How do you grip a protein surface where greasy side chains sit right beside charges of both signs? That was the problem posed by this site on a DUF2171 domain-containing protein from Acetobacteraceae. A binder had to cover leucine and methionine without leaving a neighbouring charge cut off from water and unpaired.

Here is the target: MIDKSHIQQGAELASAEGQVLGRVEGVVGDFLSLTRPDGGRAYLPLSALAEDEGLRLTTLMRQDAAVSLLQESPEPGEPGSNALTSS

And here is the starting antibody Fv: VH: QVQLVQSGAEVKKPGSSVKVSCKASGGSFSRYYFSWVRQAPGQGLEYLGEVFPLVNFKNYNKKFKGRVTITADKSTSTAYMELSSLRSEDTAVYYCARLTYGGGGGGISKDYWGQGTMVTVSS VL: DVVMTQSPLSLPVTLGQPASISCRSSQSLVNAAGFNQLNWFQQRPGQSPRRLIYKASTRDSGVPDRFSGSGSGTDFTLKISRVEAEDVGVYYCMQSLQVPLTFGQGTKLEIK

Here is the predicted structure of the unmutated complex.
Amino acid sequence: MIDKSHIQQGAELASAEGQVLGRVEGVVGDFLSLTRPDGGRAYLPLSALAEDEGLRLTTLMRQDAAVSLLQESPEPGEPGSNALTSS
Amino acid sequence: QVQLVQSGAEVKKPGSSVKVSCKASGGSFSRYYFSWVRQAPGQGLEYLGEVFPLVNFKNYNKKFKGRVTITADKSTSTAYMELSSLRSEDTAVYYCARLTYGGGGGGISKDYWGQGTMVTVSS
Amino acid sequence: DVVMTQSPLSLPVTLGQPASISCRSSQSLVNAAGFNQLNWFQQRPGQSPRRLIYKASTRDSGVPDRFSGSGSGTDFTLKISRVEAEDVGVYYCMQSLQVPLTFGQGTKLEIK
């Protein structure tokens, strides 16, 4: 898990492939608090962050999985599943 | 070091199912994608699907019309791929691979592949 | 599905000479952030594949600098500045923009 002391307000959050997910507002419990590009507040489990990568924070997963983890409140719980059922 | 070890070769009859395992060691299992790729004899590479175990997020190649099921067991650090309703065209080497997207995954950017599992479908 | 087309499919090269492999996609591989979701893999005879390049031009850890990737959008190139005996094998491009991830047909590199 990333060291909370390395999380800076105002930092950019991006997915593993580099797509912007939002701007860091802070940490609430075990969640990263961020503002999405559309202006909405969202929360991401700190366990989903890659370890320190320099100038910005990066998730471990690509955008599709990362977006599936975004929550509207910092509530403890199991991450949502977006497993596709094949037809 | 990181190592992916797959289950052994299998010979199957048409219509049956096969489940291939991929045990990961030397790294954090749940924090990486595990992808399944196959290669028919003398042919190229074909993607089957993937799982990201931390959040149990999965993607599948819809070409297989639901015949592929991919799972991960975090307690044993093992990914699985099951292919059902086997046909002779499914004869191939099946690979598992641990992939990262640039800079992600908390370490050196490098892929790791299992040794491959030959699945032969014959009547 | 995104179709990936490689050329040539067979590439005999004299030891020490450069090699160039082309890959074209049926649609742009640039994601919303401006990154090309194009990867190059090497498969030596009898071995599992190995990634060489991701994001079109970034080498994976431990990949020799004689390998380079270039291109953008729909046209991509893998170059080997000086082919060595250990470079014999099949090279695949793969797009990672959308599911299903798709590979080119492969280019078999041989020493002539």
């Amino acid at each position: 898990m990333i060291d909370k002391s390395h999380i800076q307000q105002g930092a950019e959050l991006a997915s593993a492939e580099g797509q912007v997910l939002g701007r860091v507002e802070g940490v609430v419990g075990d969640f990263l608090s961020l503002t999405r590009p559309d202006g909405g507040r969202a929360y991401l489990p700190l366990s989903a962050l890659a370890e320190d990568e320099g100038l910005r924070l990066t998730t471990l997963m690509r955008q599709d999985a990362a977006v599936s983890l975004l929550q509207e409140s910092p509530e403890p719980g199991e991450p949502g599943s977006n497993a596709l059922t094949s037809s | 070091q990181v190592q992916l070890v797959q289950s052994g070769a299998e010979v199957k009859k048409p219509g049956s199912s096969v489940k291939v395992s991929c045990k990961a060691s030397g790294g954090s299992f749940s924090r990486y994608y595990f992808s399944w790729v196959r290669q028919a004899p003398g042919q190229g590479l074909e993607y089957l699907g993937e799982v990201f175990p931390l959040v149990n997020f999965k993607n599948y190649n819809k070409k297989f019309k639901g015949r592929v099921t991919i799972t991960a067991d975090k307690s044993t650090s093992t990914a699985y791929m099951e292919l059902s309703s086997l046909r002779s065209e499914d004869t191939a080497v099946y690979y598992c691979a641990r992939l990262t997207y640039g800079g992600g995954g908390g370490g050196i950017s490098k892929d790791y592949w299992g040794q491959g599992t030959m699945v032969t479908v014959s009547s | 599905d995104v179709v990936m087309t490689q050329s040539p499919l067979s590439l005999p090269v004299t030891l020490g000479q450069p090699a160039s492999i082309s890959c074209r996609s049926s649609q742009s591989l640039v994601n919303a952030a401006g990154f090309n979701q194009l990867n190059w893999f090497q498969q030596r005879p009898g071995q599992s594949p190995r990634r060489l390049i991701y994001k079109a031009s970034t080498r994976d850890s431990g990949v020799p600098d004689r390998f380079s990737g270039s291109g953008s959008g729909t046209d991509f190139t893998l170059k080997i500045s000086r082919v060595e005996a250990e470079d014999v094998g099949v090279y695949y491009c793969m797009q990672s923009l959308q599911v299903p991830l798709t590979f080119g047909q492969g280019t078999k590199l041989e020493i002539k």

Nothing here was measured: the structures were predicted, and every verdict on binding was computed from their interfaces. I'll mark the antibody's heavy and light chains with H: and L:, leave target residues unprefixed, and number sequentially along each chain.

At the start, H:Y33 and H:F52 covered the target's L60 to R62 stretch, and H:E50 formed a salt bridge with R62. H:F57 lay against D64, A65 and S68, while H:N59 hydrogen-bonded to D64. Each variant was made from the best design so far, which I'll call the incumbent.

The first swap, H:Y101R in the third heavy-chain loop, decreased predicted affinity. The tyrosine had rested against A16, E17 and R62, and the arginine traded all that for a salt bridge with D52. Apparently the charge pair did not repay the lost packing.

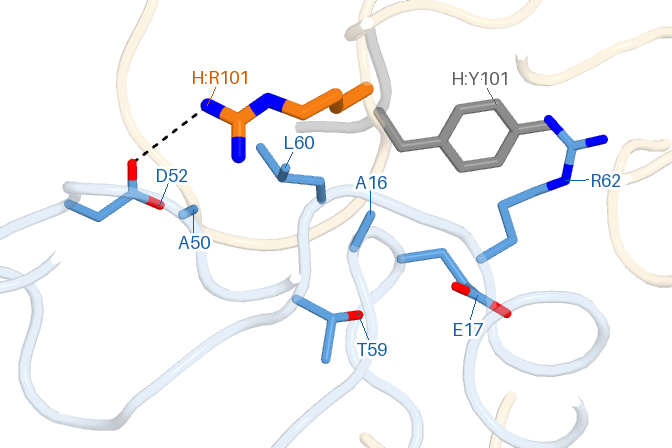
H:Y101R, with the old side chain in gray, the new one in orange, and target residues including A16, E17, D52 and R62 in blue. Here and below, any dashes link polar atoms that lie close in one sampled model; only those that persist from model to model count as bonds in the text.

Next came H:V55I, H:G103S and H:G104K together, giving a better predicted binder that became the incumbent. In the second loop, isoleucine kept valine's contact with L69 but not with P79. The serine grazed A16, E17 and T58, and the lysine found no lasting partner. The pose also shifted, and H:Y101 lost E17. These contacts offered no clear explanation, and no single swap could take the credit.

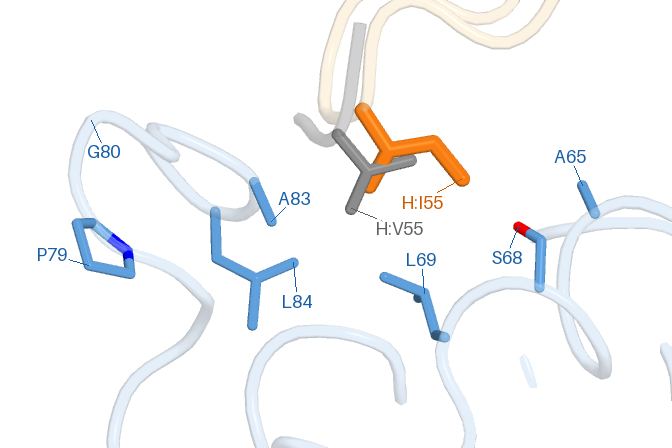
H:V55I beside target residues including A65, S68, L69 and P79.

Combining H:L54R, H:N59W and H:Y101D was predicted to destabilize the complex severely. The old residues had touched L84, hydrogen-bonded to D64 and leaned on R62, respectively. The variant could not be placed reliably, so I can only suggest that new charges and a bulky indole suited those jobs badly.

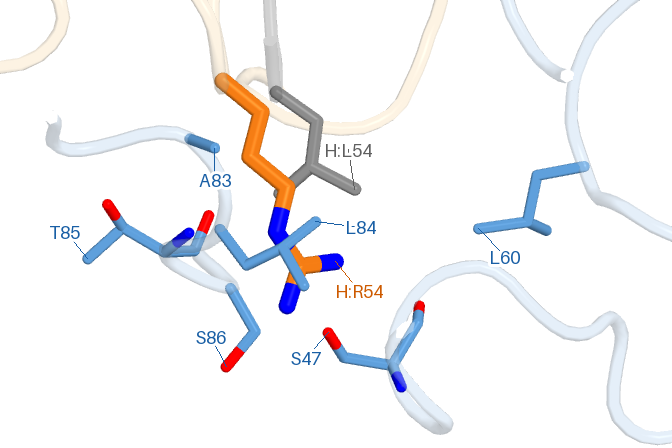
H:L54R laid onto the incumbent's pose, near S47, L60, A83 and L84.

H:Y101R was then tried on this incumbent, and predicted affinity decreased sharply. The ring's contact with R62 disappeared, and this time the arginine held on to nothing. An unpaired positive charge near R62 was plausibly unwelcome.

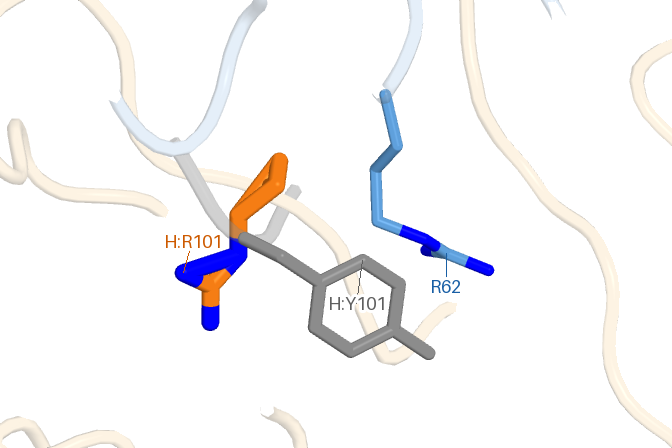
H:Y101R with the target's R62.

A variant carrying H:R31Q, H:Y33R and H:S103M was a far poorer predicted binder. H:R31 had hydrogen-bonded to the backbone of S47 and L49 and lain against L60. H:Y33 had covered M61 and R62 and bonded to the R62 backbone, whereas H:S103 had made only glancing contacts. No trustworthy pose emerged; the two first-loop swaps seemed the likelier culprits, though neither was isolated.

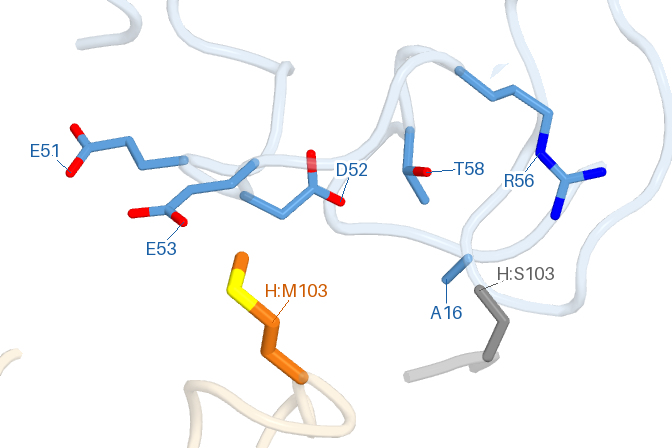
H:S103M laid onto the incumbent's pose, near A16, D52, R56 and T58.

Over on the light chain, L:V99D was predicted to be harmful. This third-loop valine had only brushed R62, and aspartate made a salt bridge with it. But the carboxylate also sat close to D64, and H:R31 lost its backbone bonds to S47 and L49. Repulsion and lost bonds probably outweighed the new pair, especially as R62 already had a partner in H:E50.

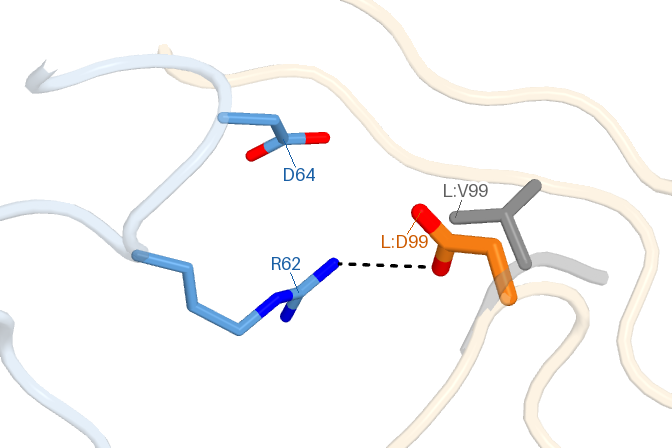
L:V99D with the target's R62 and D64.

With H:R31Y alone, predicted affinity decreased greatly, and the binding arrangement became uncertain. Arginine had offered a flexible stem to L60 and hydrogen-bond donors to the backbone of S47 and L49. A rigid, neutral ring presumably could not fit the same way.

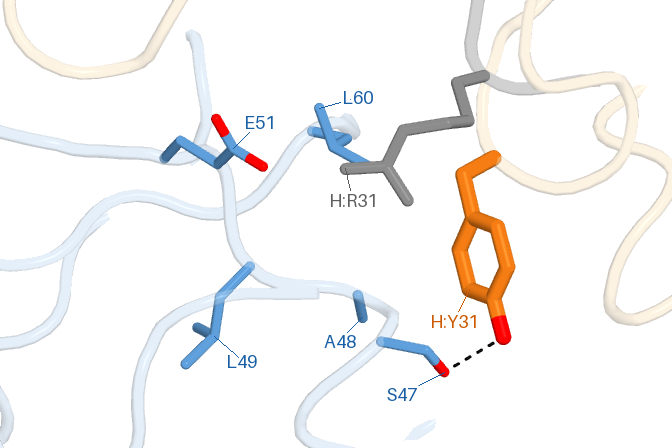
H:R31Y near S47, L49, E51 and L60.

H:S103R was predicted to be harmless, though no improvement, so the incumbent stayed. Serine's light touches on A16, E17 and T58 gave way to packing against L60, while H:R31 lost its bonds to S47 and L49. Gain and loss may have cancelled.

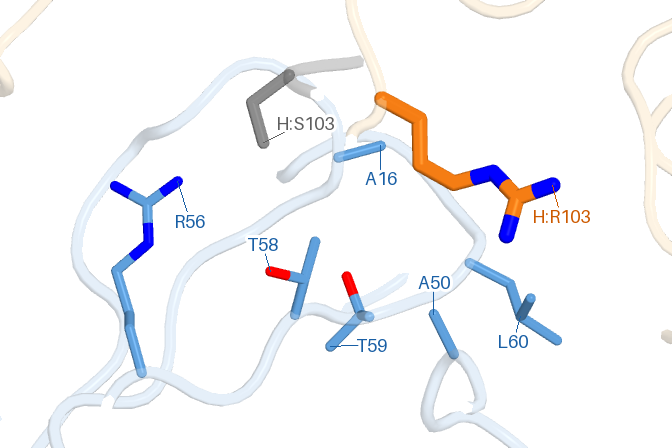
H:S103R among target residues including A16, T58 and L60.

The swap H:Y101H made a poorer predicted binder. Histidine settled against A16 instead of R62, and L:Q37 gained a hydrogen bond to the backbone of E17. Those additions apparently did not replace what the larger ring had done at R62.

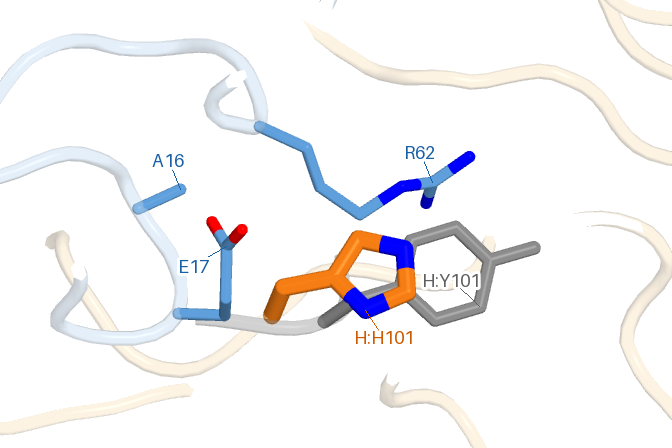
H:Y101H with A16, E17 and R62.

At the same position, H:Y101F left predicted affinity about level and was not kept. Phenylalanine lay against R62 as tyrosine had, although H:R31 lost its bond to S47. That suggested the ring mattered more here than its hydroxyl, as you might expect when an aromatic face meets an arginine.

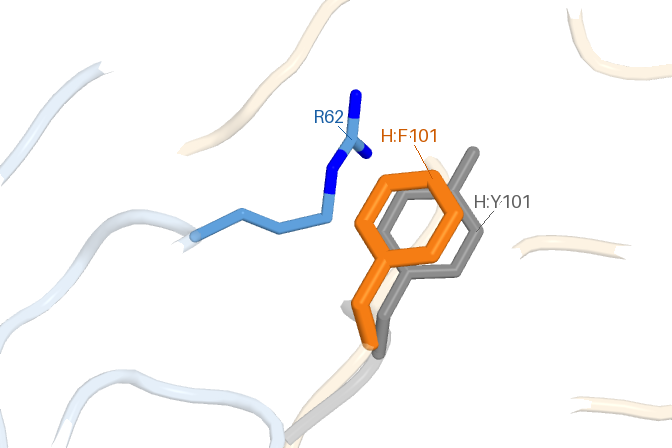
H:Y101F alongside R62.

Together, H:F29Q, H:F52A and H:N59R were predicted to be very harmful. H:F29 had merely skimmed S87, but H:F52 had covered L60 and M61, and H:N59 had bonded to D64. Stripping a ring from that hydrophobic patch was a plausible cause, but with three swaps and no dependable pose, it remained a guess.

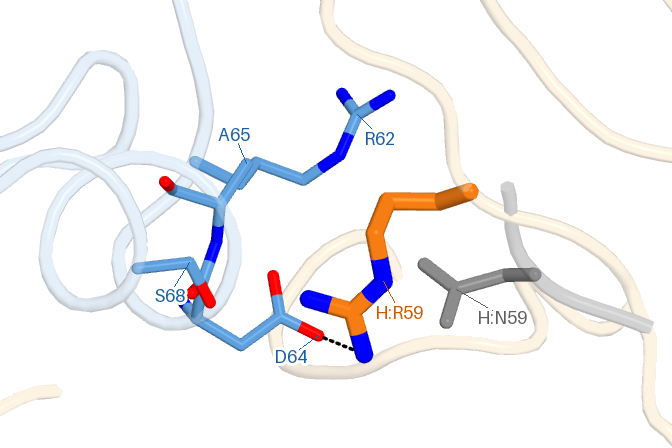
H:N59R near R62, D64, A65 and S68.

The combination of H:E50D, H:L54I and H:Y101E brought a large decrease in predicted affinity, with no convincing placement on the target. H:L54 had touched L84, while H:E50 and H:Y101 had both held R62. Aspartate keeps glutamate's charge but is one carbon shorter, so R62 may have lost its salt bridge and an aromatic neighbour at once.

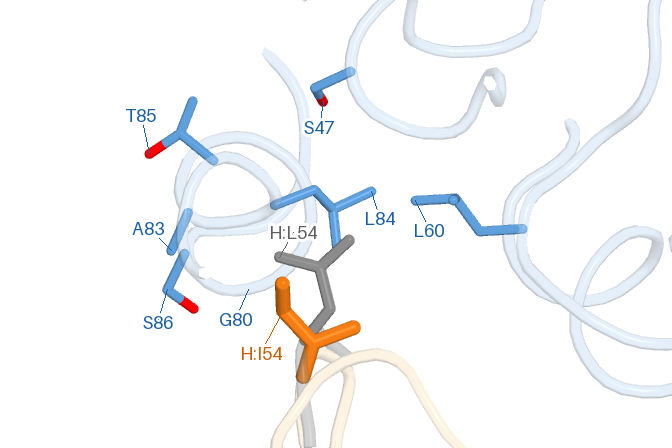
H:L54I among target residues including S47, L60, A83 and L84.

Then came H:S30N, H:Y101P and H:S103R, jointly predicted to be harmless but not carried forward. Asparagine dropped serine's hydrogen bond to the backbone of S87. Proline lay against A16 and E17 rather than R62, and arginine made firmer contact with T58. The new packing perhaps made up for the losses.

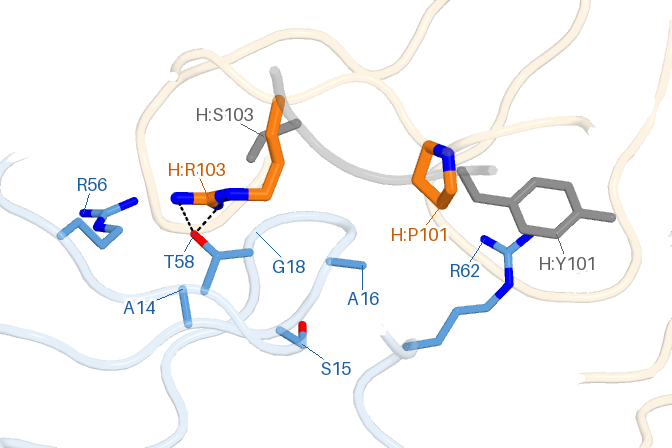
H:S103R and H:Y101P near A16, G18, R56, T58 and R62.

Restoring glycine with H:S103G increased predicted affinity, and this variant became the incumbent. Glycine itself made no lasting contact, and H:R31 lost its bond to S47. However, H:Y101 regained E17, and H:K104 now lay against E51 and formed a salt bridge with it. Glycine's backbone freedom probably let the loop position its neighbours better.

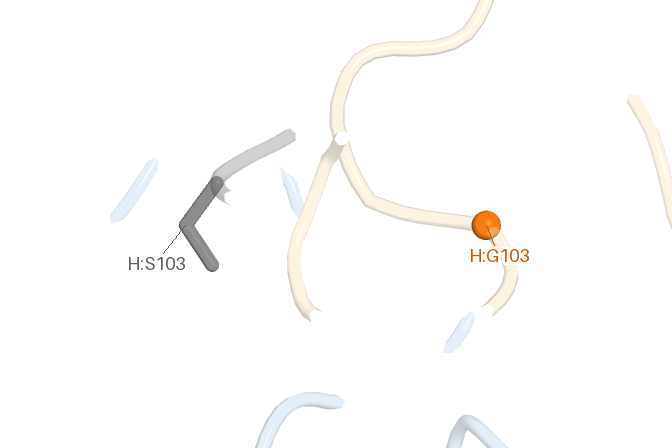
H:S103G, with the old binder laid onto the new pose and no target residue close enough to draw.

H:L99N, at the base of that loop, was predicted to destabilize the complex. Neither side chain held the target, so the effect was presumably indirect. The light chain picked up contacts with G18 and Q19, but H:Y101 let go of E17, and H:K104 lost its hold on E51.

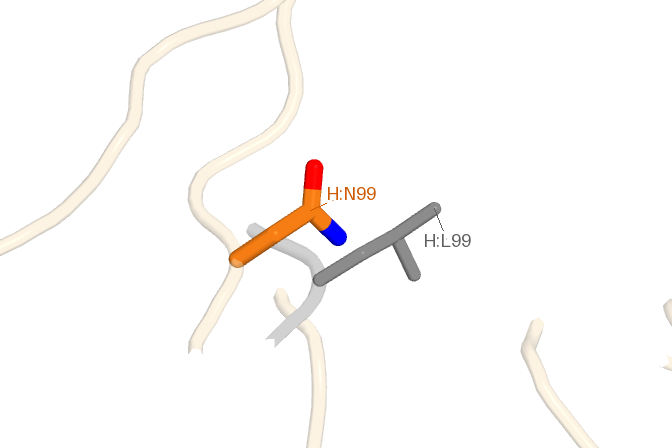
H:L99N, with no target residue near enough to be shown.

The variant with H:L99N, H:Y101R and H:K110I was a better predicted binder and took over as incumbent. In a shifted pose, H:R101 gave up the tyrosine's contacts with E17 and R62, but lay along A16 and A50, paired with D52 and hydrogen-bonded to T58. H:I108 now covered E17, while H:K104 lost E51. H:N99 just reached R62, and position H:110 had no stable contact before or after.

Notice that two of these swaps had been predicted to be harmful singly, the arginine on earlier incumbents. The combination may have reshaped the loop so that both the stem and the tip of the arginine found partners. Since H:K110I was never tried alone, the credit belonged to the set.

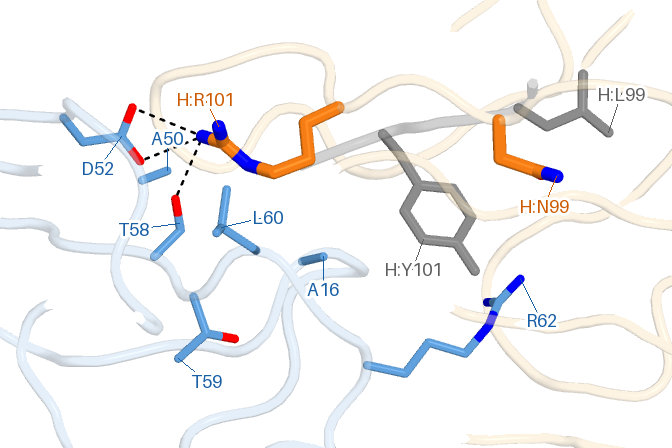
H:Y101R and H:L99N with target residues including A16, A50, D52, T58 and R62.

From there, H:I55L, H:N59D and H:G105A decreased predicted affinity. Leucine still met L69, and alanine rested on R56, which glycine had only grazed. Aspartate, however, lost the hydrogen bond to D64, plausibly because the two acids repelled each other. H:F57 also exchanged D64 for M61, and although H:I108 gained A16, H:R101 lost its salt bridge with D52.

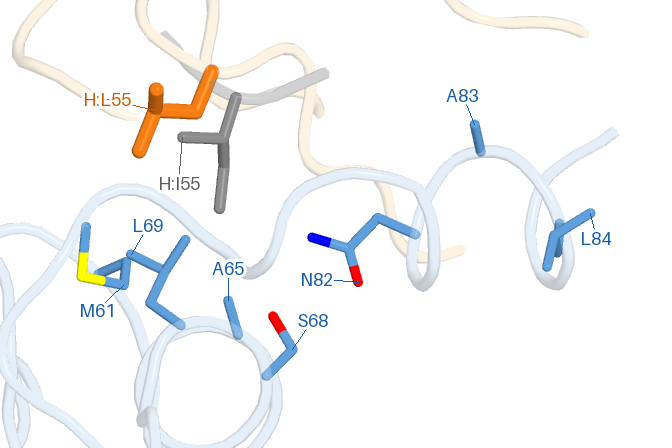
H:I55L near M61, A65, S68 and L69.

A variant with H:Y33Q, H:L54W and L:V99D was predicted to destabilize the complex greatly. Glutamine only brushed L60, abandoning tyrosine's grip on M61 and R62. Tryptophan reached M1 and S47, and the aspartate again paired with R62 while sitting close to D64. The pose moved: H:Y47 gained a bond to R62, but H:R31 left L60, H:I55 traded L69 for S47, and H:F57 traded D64 for L69. The centre of the interface seemed to have slipped out of register.

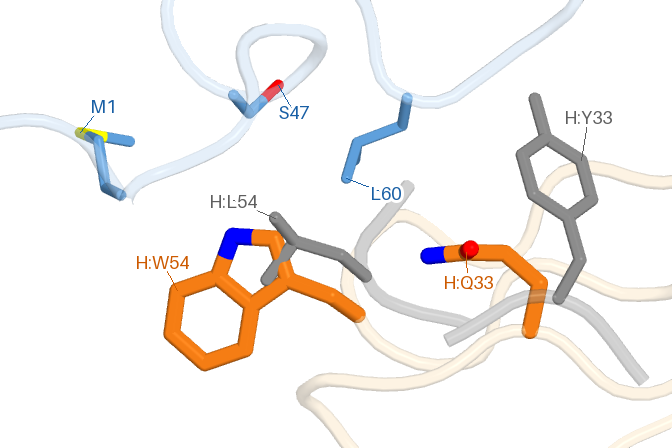
H:L54W and H:Y33Q near M1, S47 and L60, with the old binder laid onto the new pose.

The best design overall therefore carried H:V55I, H:L99N, H:Y101R, H:G104K and H:K110I. It was a far better predicted binder than the start, with a confidently modelled interface.

Here is its sequence: VH: QVQLVQSGAEVKKPGSSVKVSCKASGGSFSRYYFSWVRQAPGQGLEYLGEVFPLINFKNYNKKFKGRVTITADKSTSTAYMELSSLRSEDTAVYYCARNTRGGKGGGISIDYWGQGTMVTVSS VL: DVVMTQSPLSLPVTLGQPASISCRSSQSLVNAAGFNQLNWFQQRPGQSPRRLIYKASTRDSGVPDRFSGSGSGTDFTLKISRVEAEDVGVYYCMQSLQVPLTFGQGTKLEIK

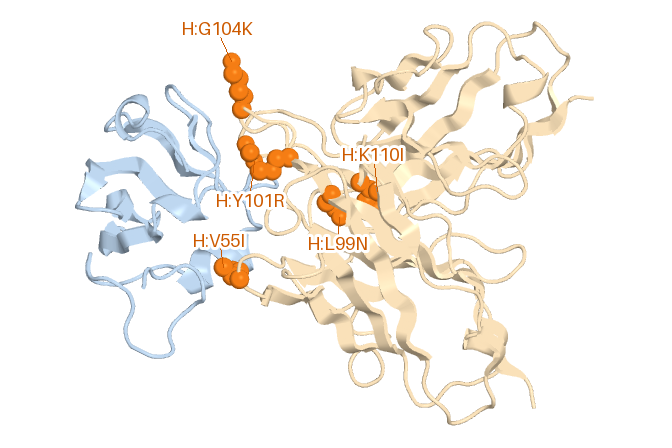
The whole final complex, with the target in pale blue, the binder in pale orange, and side chains that differ from the start as orange spheres.

So what did this target want? The predictions favored aromatic rings at H:33 and H:52 over L60 to R62, another at H:57 against D64 and A65, and an aliphatic side chain at H:55 for L69. Around that core, they favored glutamate at H:50 for R62, a neutral amide at H:59 for D64, and arginine at H:31, which ended up against L60 and paired with E51. Several of these preferences rested only on contacts and grouped swaps.

In the third heavy-chain loop, they favored glycine at H:103. At H:101, tyrosine or phenylalanine served against R62, while arginine reaching D52 and T58 came out ahead only alongside H:N99 and H:I110. The light chain completed the rim at E17, G18 and R56.

They disfavored acids near D64, tyrosine at H:31, and variants that stripped away the central rings. Above all, they favored a new salt bridge only when the surrounding packing and charges suited it too.